Engineer: Which surface of the target, a YlxR family protein from Mesomycoplasma, does this nanobody cover?

Analyst: A largely helical face, with a hydrophobic patch bordered by acidic and basic side chains. The structures and binding effects here are a model's predictions, presumably reasonable but not measured.

Engineer: The target sequence is MNLNYNRKCIVCQQVLHVTKLLRFVYKNKQVSIDDLSQNSKISGRGAYVCKQEDQIALLFKKRLLNRSFKTKINSEIYEQLLVEVEKNGQKRTP

The starting binder is QVQLQESGGGLVQAGGSLRLSCAASGSIVDSSRVGWYRQAPGKQREFVAISFFDINAAAGSVKGRFTISRDNAKNTVYLQMNSLEPEDTAVYYCNVFERGVNYWGQGTQVTVSA

Predicted structure:
Amino acid sequence: MNLNYNRKCIVCQQVLHVTKLLRFVYKNKQVSIDDLSQNSKISGRGAYVCKQEDQIALLFKKRLLNRSFKTKINSEIYEQLLVEVEKNGQKRTP
Amino acid sequence: QVQLQESGGGLVQAGGSLRLSCAASGSIVDSSRVGWYRQAPGKQREFVAISFFDINAAAGSVKGRFTISRDNAKNTVYLQMNSLEPEDTAVYYCNVFERGVNYWGQGTQVTVSA
Repeated sequence: MNLNYNRKCIVCQQVLHVTKLLRFVYKNKQVSIDDLSQNSKISGRGAYVCKQEDQIALLFKKRLLNRSFKTKINSEIYEQLLVEVEKNGQKRTP
Repeated sequence: QVQLQESGGGLVQAGGSLRLSCAASGSIVDSSRVGWYRQAPGKQREFVAISFFDINAAAGSVKGRFTISRDNAKNTVYLQMNSLEPEDTAVYYCNVFERGVNYWGQGTQVTVSA
């Protein structure tokens, strides 16, 4: 697996190594989160966001994927992504 | 520090409805991630619903039946539960995630009888 490249975060505009970023993939009018396996990278147009709570928050607050993918991403997709981030992110402990 | 207290649980027949409330001791703002989780006996706590800014979403198993809402002026989070099924029987927990910290209530029991 080779993750030796950099991408620009769509929130803060800084160029970072991809291991510090979440990748959102647009394909066939759907958006998914890619775990960035080098040999199994999900096909589609990618948008990258820092793995930081404040930047993930701005993504959802301002719906930044609309501009990044140059299309209206419907609200149901943002709802699905929020659920996915909640389930696949850090486990919550009492 | 935020303290959370759930209320509104109880015994209900299948097909019935309940509305859970969660009172918070601190301010809840739009940027707070507020949610509901549940835990049935012998199972792990599972996600039910989340509210974040103007986005409200529910787990697939309860989508269309459960609706999260919040009233920030009253520091209160709600879960409207419709078309209840026996599988919804669990302790329901209110959760607030803010600045990297999770806050949990003590839970309210919901029991759905056939």

Numbering runs sequentially along each chain, with no antibody scheme. What does R33->N do in the binder's CDR1?

Analyst: Predicted binding is much weaker. R33 forms salt bridges with the target's E53 and E86, whereas the variant has no reliable placement. Asparagine is probably too short to reach those residues or cover the surface nearby.

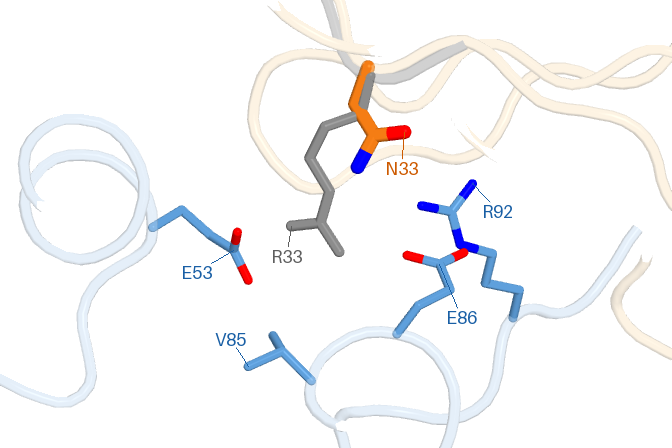
R33->N laid onto the earlier pose near target E53, V85, E86 and R92, with the old side chain gray, the new orange and target residues blue. Only one of the repeated predictions is pictured each time, with dashes for its possible hydrogen bonds; some don't hold up in repeat predictions, and the text doesn't count them.

Engineer: And R33->V?

Analyst: A large predicted loss, again without a dependable pose. Valine gives up the salt bridges and may be too small to offer much packing in exchange.

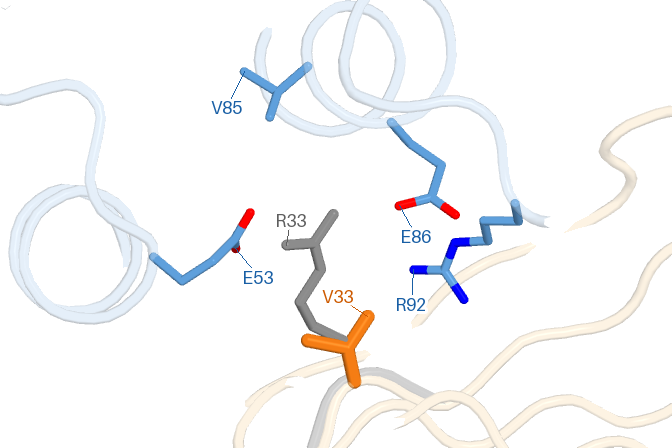
R33->V laid onto the earlier pose near target E53, V85, E86 and R92.

Engineer: What about F53->Q in CDR2?

Analyst: Predicted binding is weaker. The binder's F53 rests against target A57 and K61, while glutamine keeps only K61. New contact between framework R45 and target P94 does not compensate, which suggests that nonpolar coverage matters here.

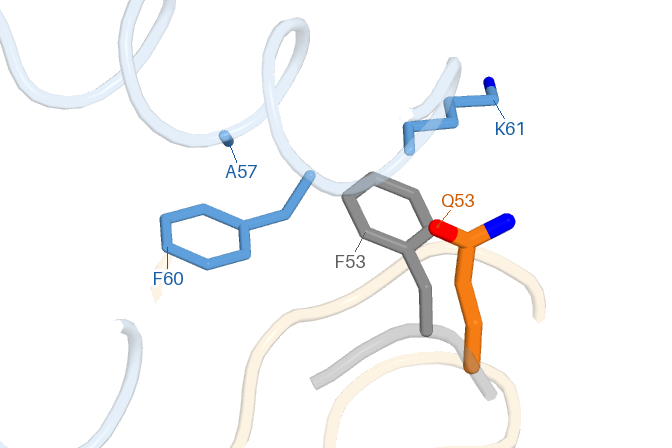
F53->Q beside target A57, F60 and K61.

Engineer: How does F53->L compare?

Analyst: Predicted binding is essentially unchanged. Leucine keeps target K61 and trades A57 for F60, so a hydrophobic side chain seems sufficient without a ring. The starting design remains the running best.

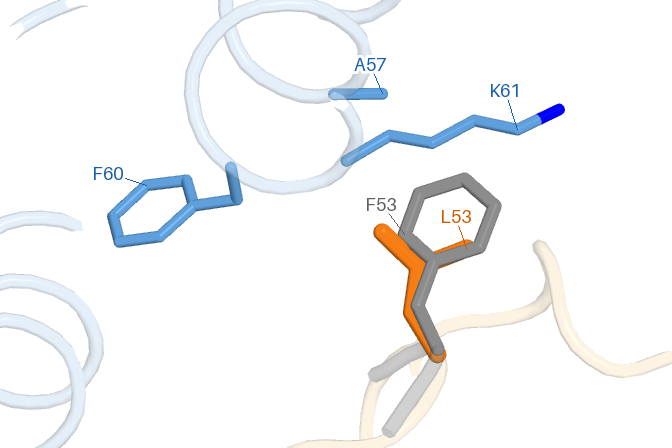
F53->L beside target A57, F60 and K61.

Engineer: What happens with F52->K + F53->M + F97->Y + N102->W, across CDR2 and CDR3?

Analyst: A large predicted loss, with no trustworthy pose. The binder's F52 ordinarily covers target A57, F60 and L82, and putting a charge on that hydrophobic patch is a plausible cause. The other changes could also contribute.

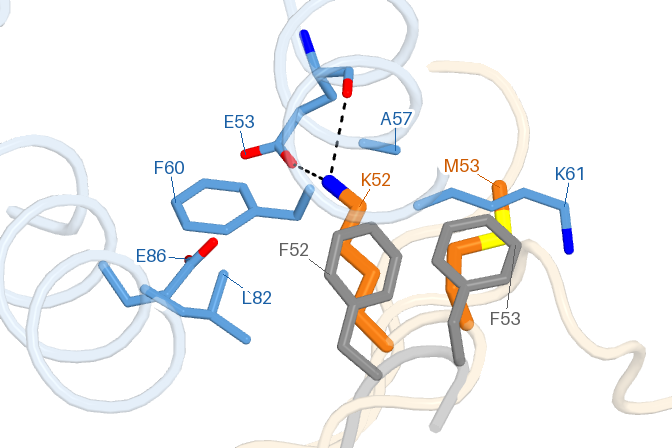
F52->K + F53->M near target A57, F60, K61 and L82.

Engineer: And R33->W + I50->R + N102->E?

Analyst: Predicted binding is far weaker, and the binder's placement becomes uncertain. R33's salt bridges go, while I50, which lies against target L82 and E86, becomes long and charged. That may suit L82 poorly, but no change is isolated.

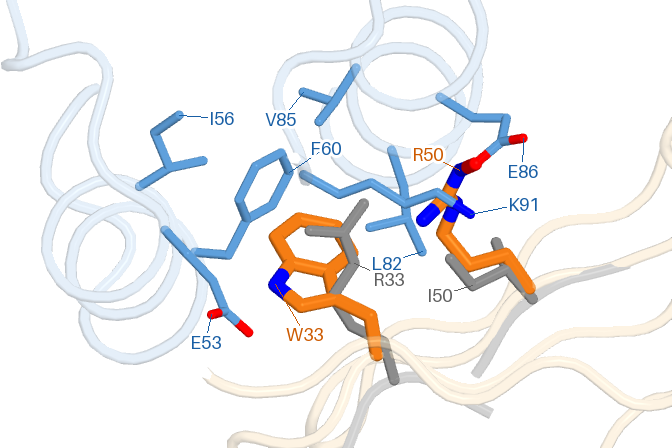
R33->W + I50->R near target E53, F60, L82 and E86.

Engineer: What does D54->L do in CDR2?

Analyst: It gives a predicted loss. The binder's D54 pairs with target R63, whereas leucine finds no lasting partner. Framework R45 picks up target T93 and P94, but that apparently cannot replace the salt bridge.

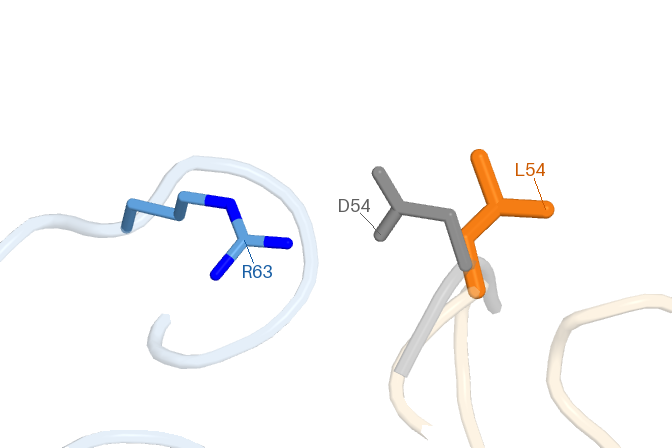
D54->L beside target R63.

Engineer: How about F52->L + F97->Y + N102->E?

Analyst: Predicted binding is stronger, making this the running best. Binder L52 still covers target A57, F60 and L82, and Y97 still meets target E53. Where N102 only grazes target R92 and T93, glutamate lies against R92 and forms a salt bridge. That pairing is a likely contributor, though it is not tested alone.

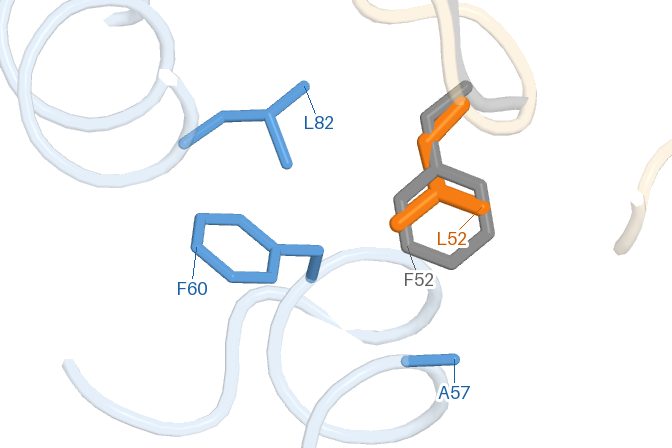
F52->L beside target A57, F60 and L82.

Engineer: From there, what about L52->N + F53->Q + Y97->F + G100->V?

Analyst: A large predicted loss, with no settled pose. The binder's L52 and F53 both turn polar over the region around target A57, F60 and K61, probably a poor match. F53->Q is already unfavorable alone, but the CDR3 changes cannot be separated out.

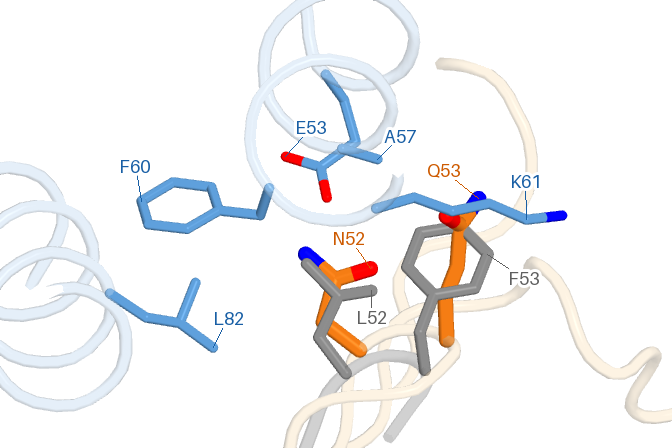
L52->N + F53->Q near target A57, F60, K61 and L82.

Engineer: And R33->I + N56->K + A57->H?

Analyst: Predicted binding is much weaker, with no convincing placement. In the running best, R33 pairs with target E86, although it is near the like-charged R92. Isoleucine removes that pairing, while the larger residues at binder 56 and 57 may crowd target E79. The cause remains uncertain.

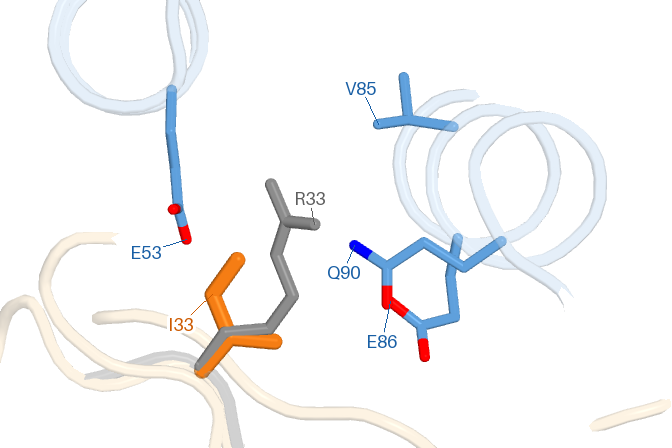
R33->I laid onto the earlier pose near target E53, V85, E86 and Q90.

Engineer: What comes of I50->L + L52->V + F53->L + Y97->S?

Analyst: A large predicted loss. Binder L50 keeps isoleucine's contacts, L53 adds target L58, and S97 hydrogen-bonds to target E53, but V52 loses target F60 and L82. Binder D54 switches from target R63 to K61, binder I55 leaves R63 and E79 for K61, and binder E102 approaches the like-charged E53. CDR2 appears to slide, perhaps because valine underfills the patch.

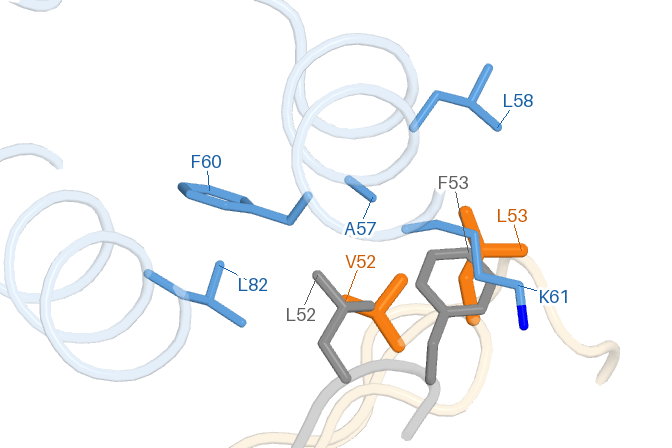
F53->L + L52->V near target A57, L58, F60, K61 and L82.

Engineer: What about I55->A alone, in CDR2?

Analyst: Predicted binding is far weaker. The binder's I55 nestles among target F60, R63, E79 and L82, while alanine merely brushes E79 and L82. Framework F47 also loses target K87. Isoleucine's bulk seems to anchor the loop.

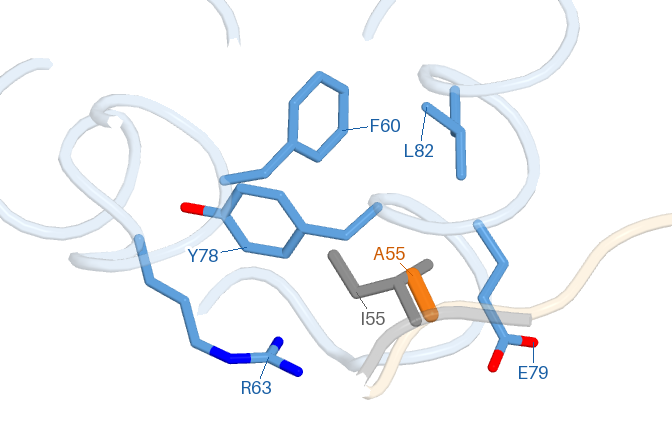
I55->A among target F60, R63, Y78, E79 and L82.

Engineer: And R33->F?

Analyst: A predicted gain, and the new running best. Arginine's salt bridge to target E86 goes, as does its closeness to R92. The ring instead lies against target E53, A57, L82 and K91, and binder R99 gains a backbone hydrogen bond to E53. Charge is therefore dispensable here, and phenylalanine probably covers a surface that asparagine and valine cannot.

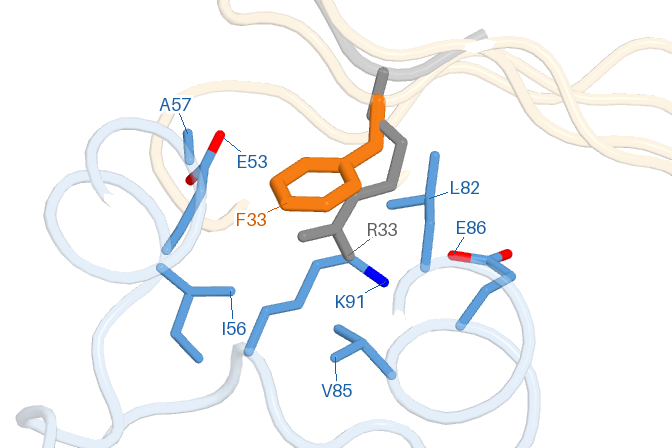
R33->F among target E53, A57, L82, E86 and K91.

Engineer: What does S31->A + F33->A + I50->A + L52->A do?

Analyst: Predicted binding is much weaker, and no reliable pose emerges. The binder's S31 hardly reaches the target, but F33, I50 and L52 all converge on target L82. Trimming them together probably hollows out the hydrophobic center.

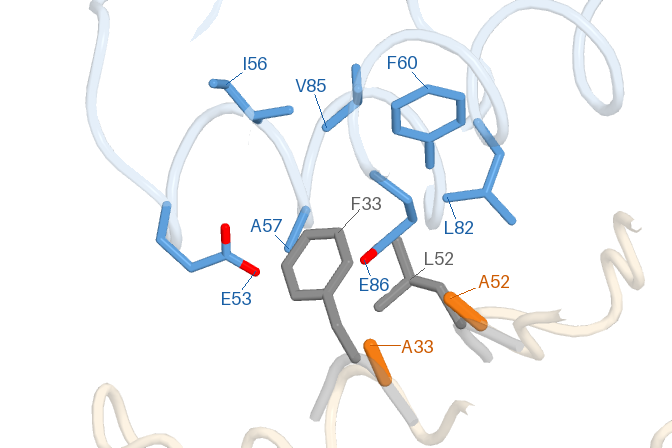
F33->A + L52->A near target E53, A57, F60, L82 and E86.

Engineer: How does I50->K + Y97->R + G100->Y fare?

Analyst: It brings a large predicted loss, despite new salt bridges from binder K50 to target E86 and from binder R97 to E53 and E86. Y100 touches E53 but lacks glycine's backbone hydrogen bond to it. Binder F33 and position 97 lose target K91, and F47 loses E86 and K87. The charge pairs may not repay the disturbed packing and the cost of shedding water.

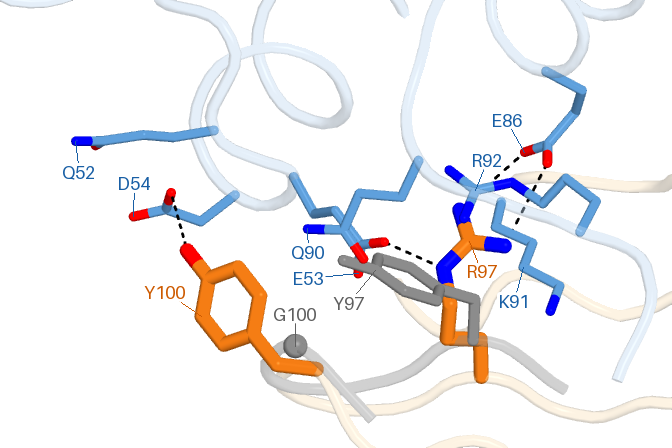
Y97->R + G100->Y near target E53, E86, K91 and R92.

Engineer: And Y97->K + E98->Q + R99->G, all in CDR3?

Analyst: Predicted binding holds level. Binder K97 trades tyrosine's contact with target E53 and K91 for a salt bridge to E86, and the backbone hydrogen bond to E53 passes from binder 99 to 98. Binder F33 exchanges target K91 for I56, while F47 loses K87. These shifts seem to cancel, and the running best stands.

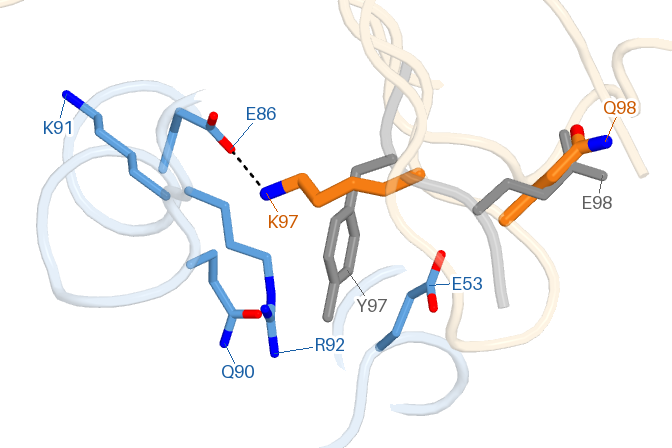
Y97->K + E98->Q with target E53, E86, Q90, K91 and R92, in the variant that includes R99->G.

Engineer: What about N56->S + Y97->K + E98->Q?

Analyst: No appreciable predicted change, so these are not carried forward. Binder K97 again pairs with target E86, while S56 and Q98 stay peripheral. Framework Y37 gains a hydrogen bond to target Q90, but F33 loses K91 and R99 loses its backbone bond to E53. It looks like another even trade.

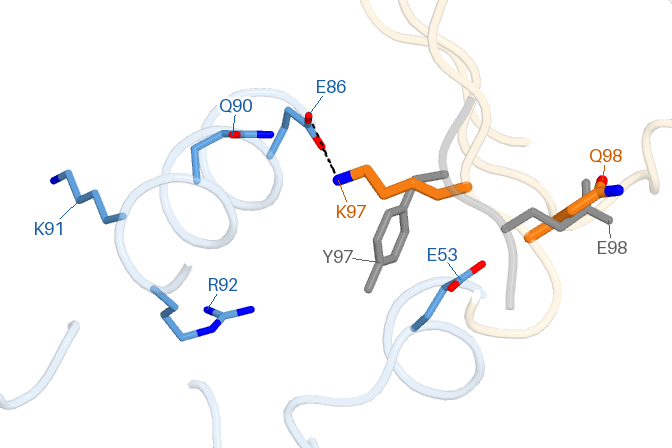
Y97->K + E98->Q with target E53, E86, Q90, K91 and R92, in the variant that includes N56->S.

Engineer: And S32->A + A57->G + Y97->F + E98->Q?

Analyst: Predicted binding is stronger, so this becomes the running best. Binder F97 keeps target E53 and K91 and adds R92. Binder G57 only skims target E79 and V83, perhaps letting I50 make its new contact with V83. A32, like serine, has no steady partner, and Q98 removes a negative charge near target E53. No single change can take the credit.

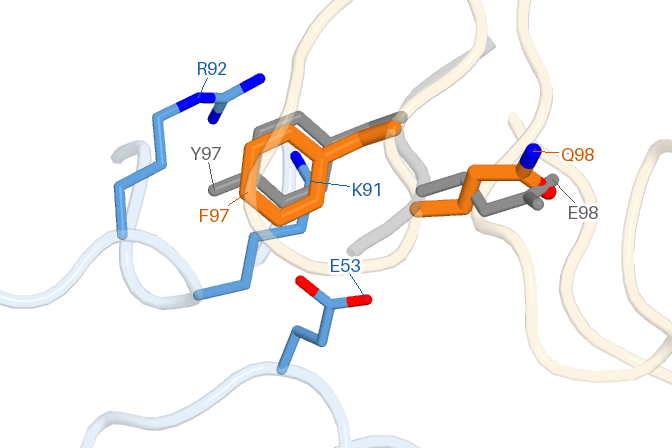
Y97->F + E98->Q near target E53, K91 and R92.

Engineer: Which design is best overall?

Analyst: That last variant, with a confidently modelled interface and much stronger predicted binding than the start. It carries S32->A + R33->F + F52->L + A57->G + E98->Q + N102->E, with position 97 back at phenylalanine.

Its sequence is QVQLQESGGGLVQAGGSLRLSCAASGSIVDSAFVGWYRQAPGKQREFVAISLFDINGAAGSVKGRFTISRDNAKNTVYLQMNSLEPEDTAVYYCNVFQRGVEYWGQGTQVTVSA

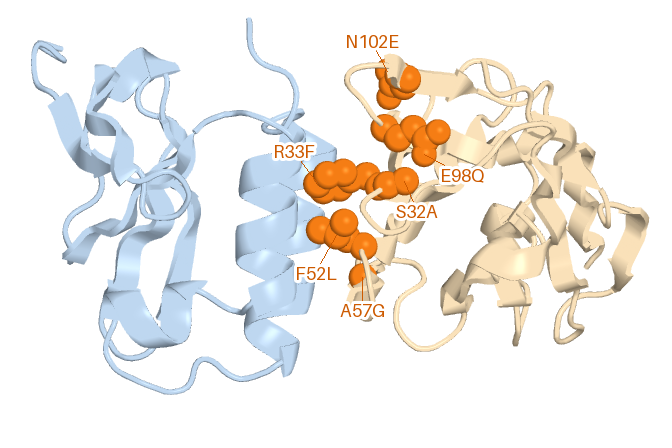
The whole final complex, with the target pale blue, the binder pale orange and side chains that differ from the start as orange spheres.

Engineer: So what does this target want from a binder?

Analyst: The predictions favor substantial hydrophobic side chains over the target's A57, F60 and L82. On the binder, that means phenylalanine at 33, isoleucine at 50 and 55, leucine or phenylalanine at 52, and a hydrophobic residue at 53. Framework F47 extends the coverage to target V83, E86 and K87, while Y37 hydrogen-bonds to E86.

Around that center, they favor acidic binder residues at 54 and 102, facing target R63 and R92, and CDR3 backbone hydrogen bonds to target E53. Binder 97 is more flexible, with phenylalanine in the best design and tyrosine or lysine also accommodated.

They disfavor small side chains at binder 33 and 55, glutamine at 53 and losing the acid at 54. Combinations that shrink 50 or 52, or make either polar or charged, also fare poorly in the predictions, even where new salt bridges form.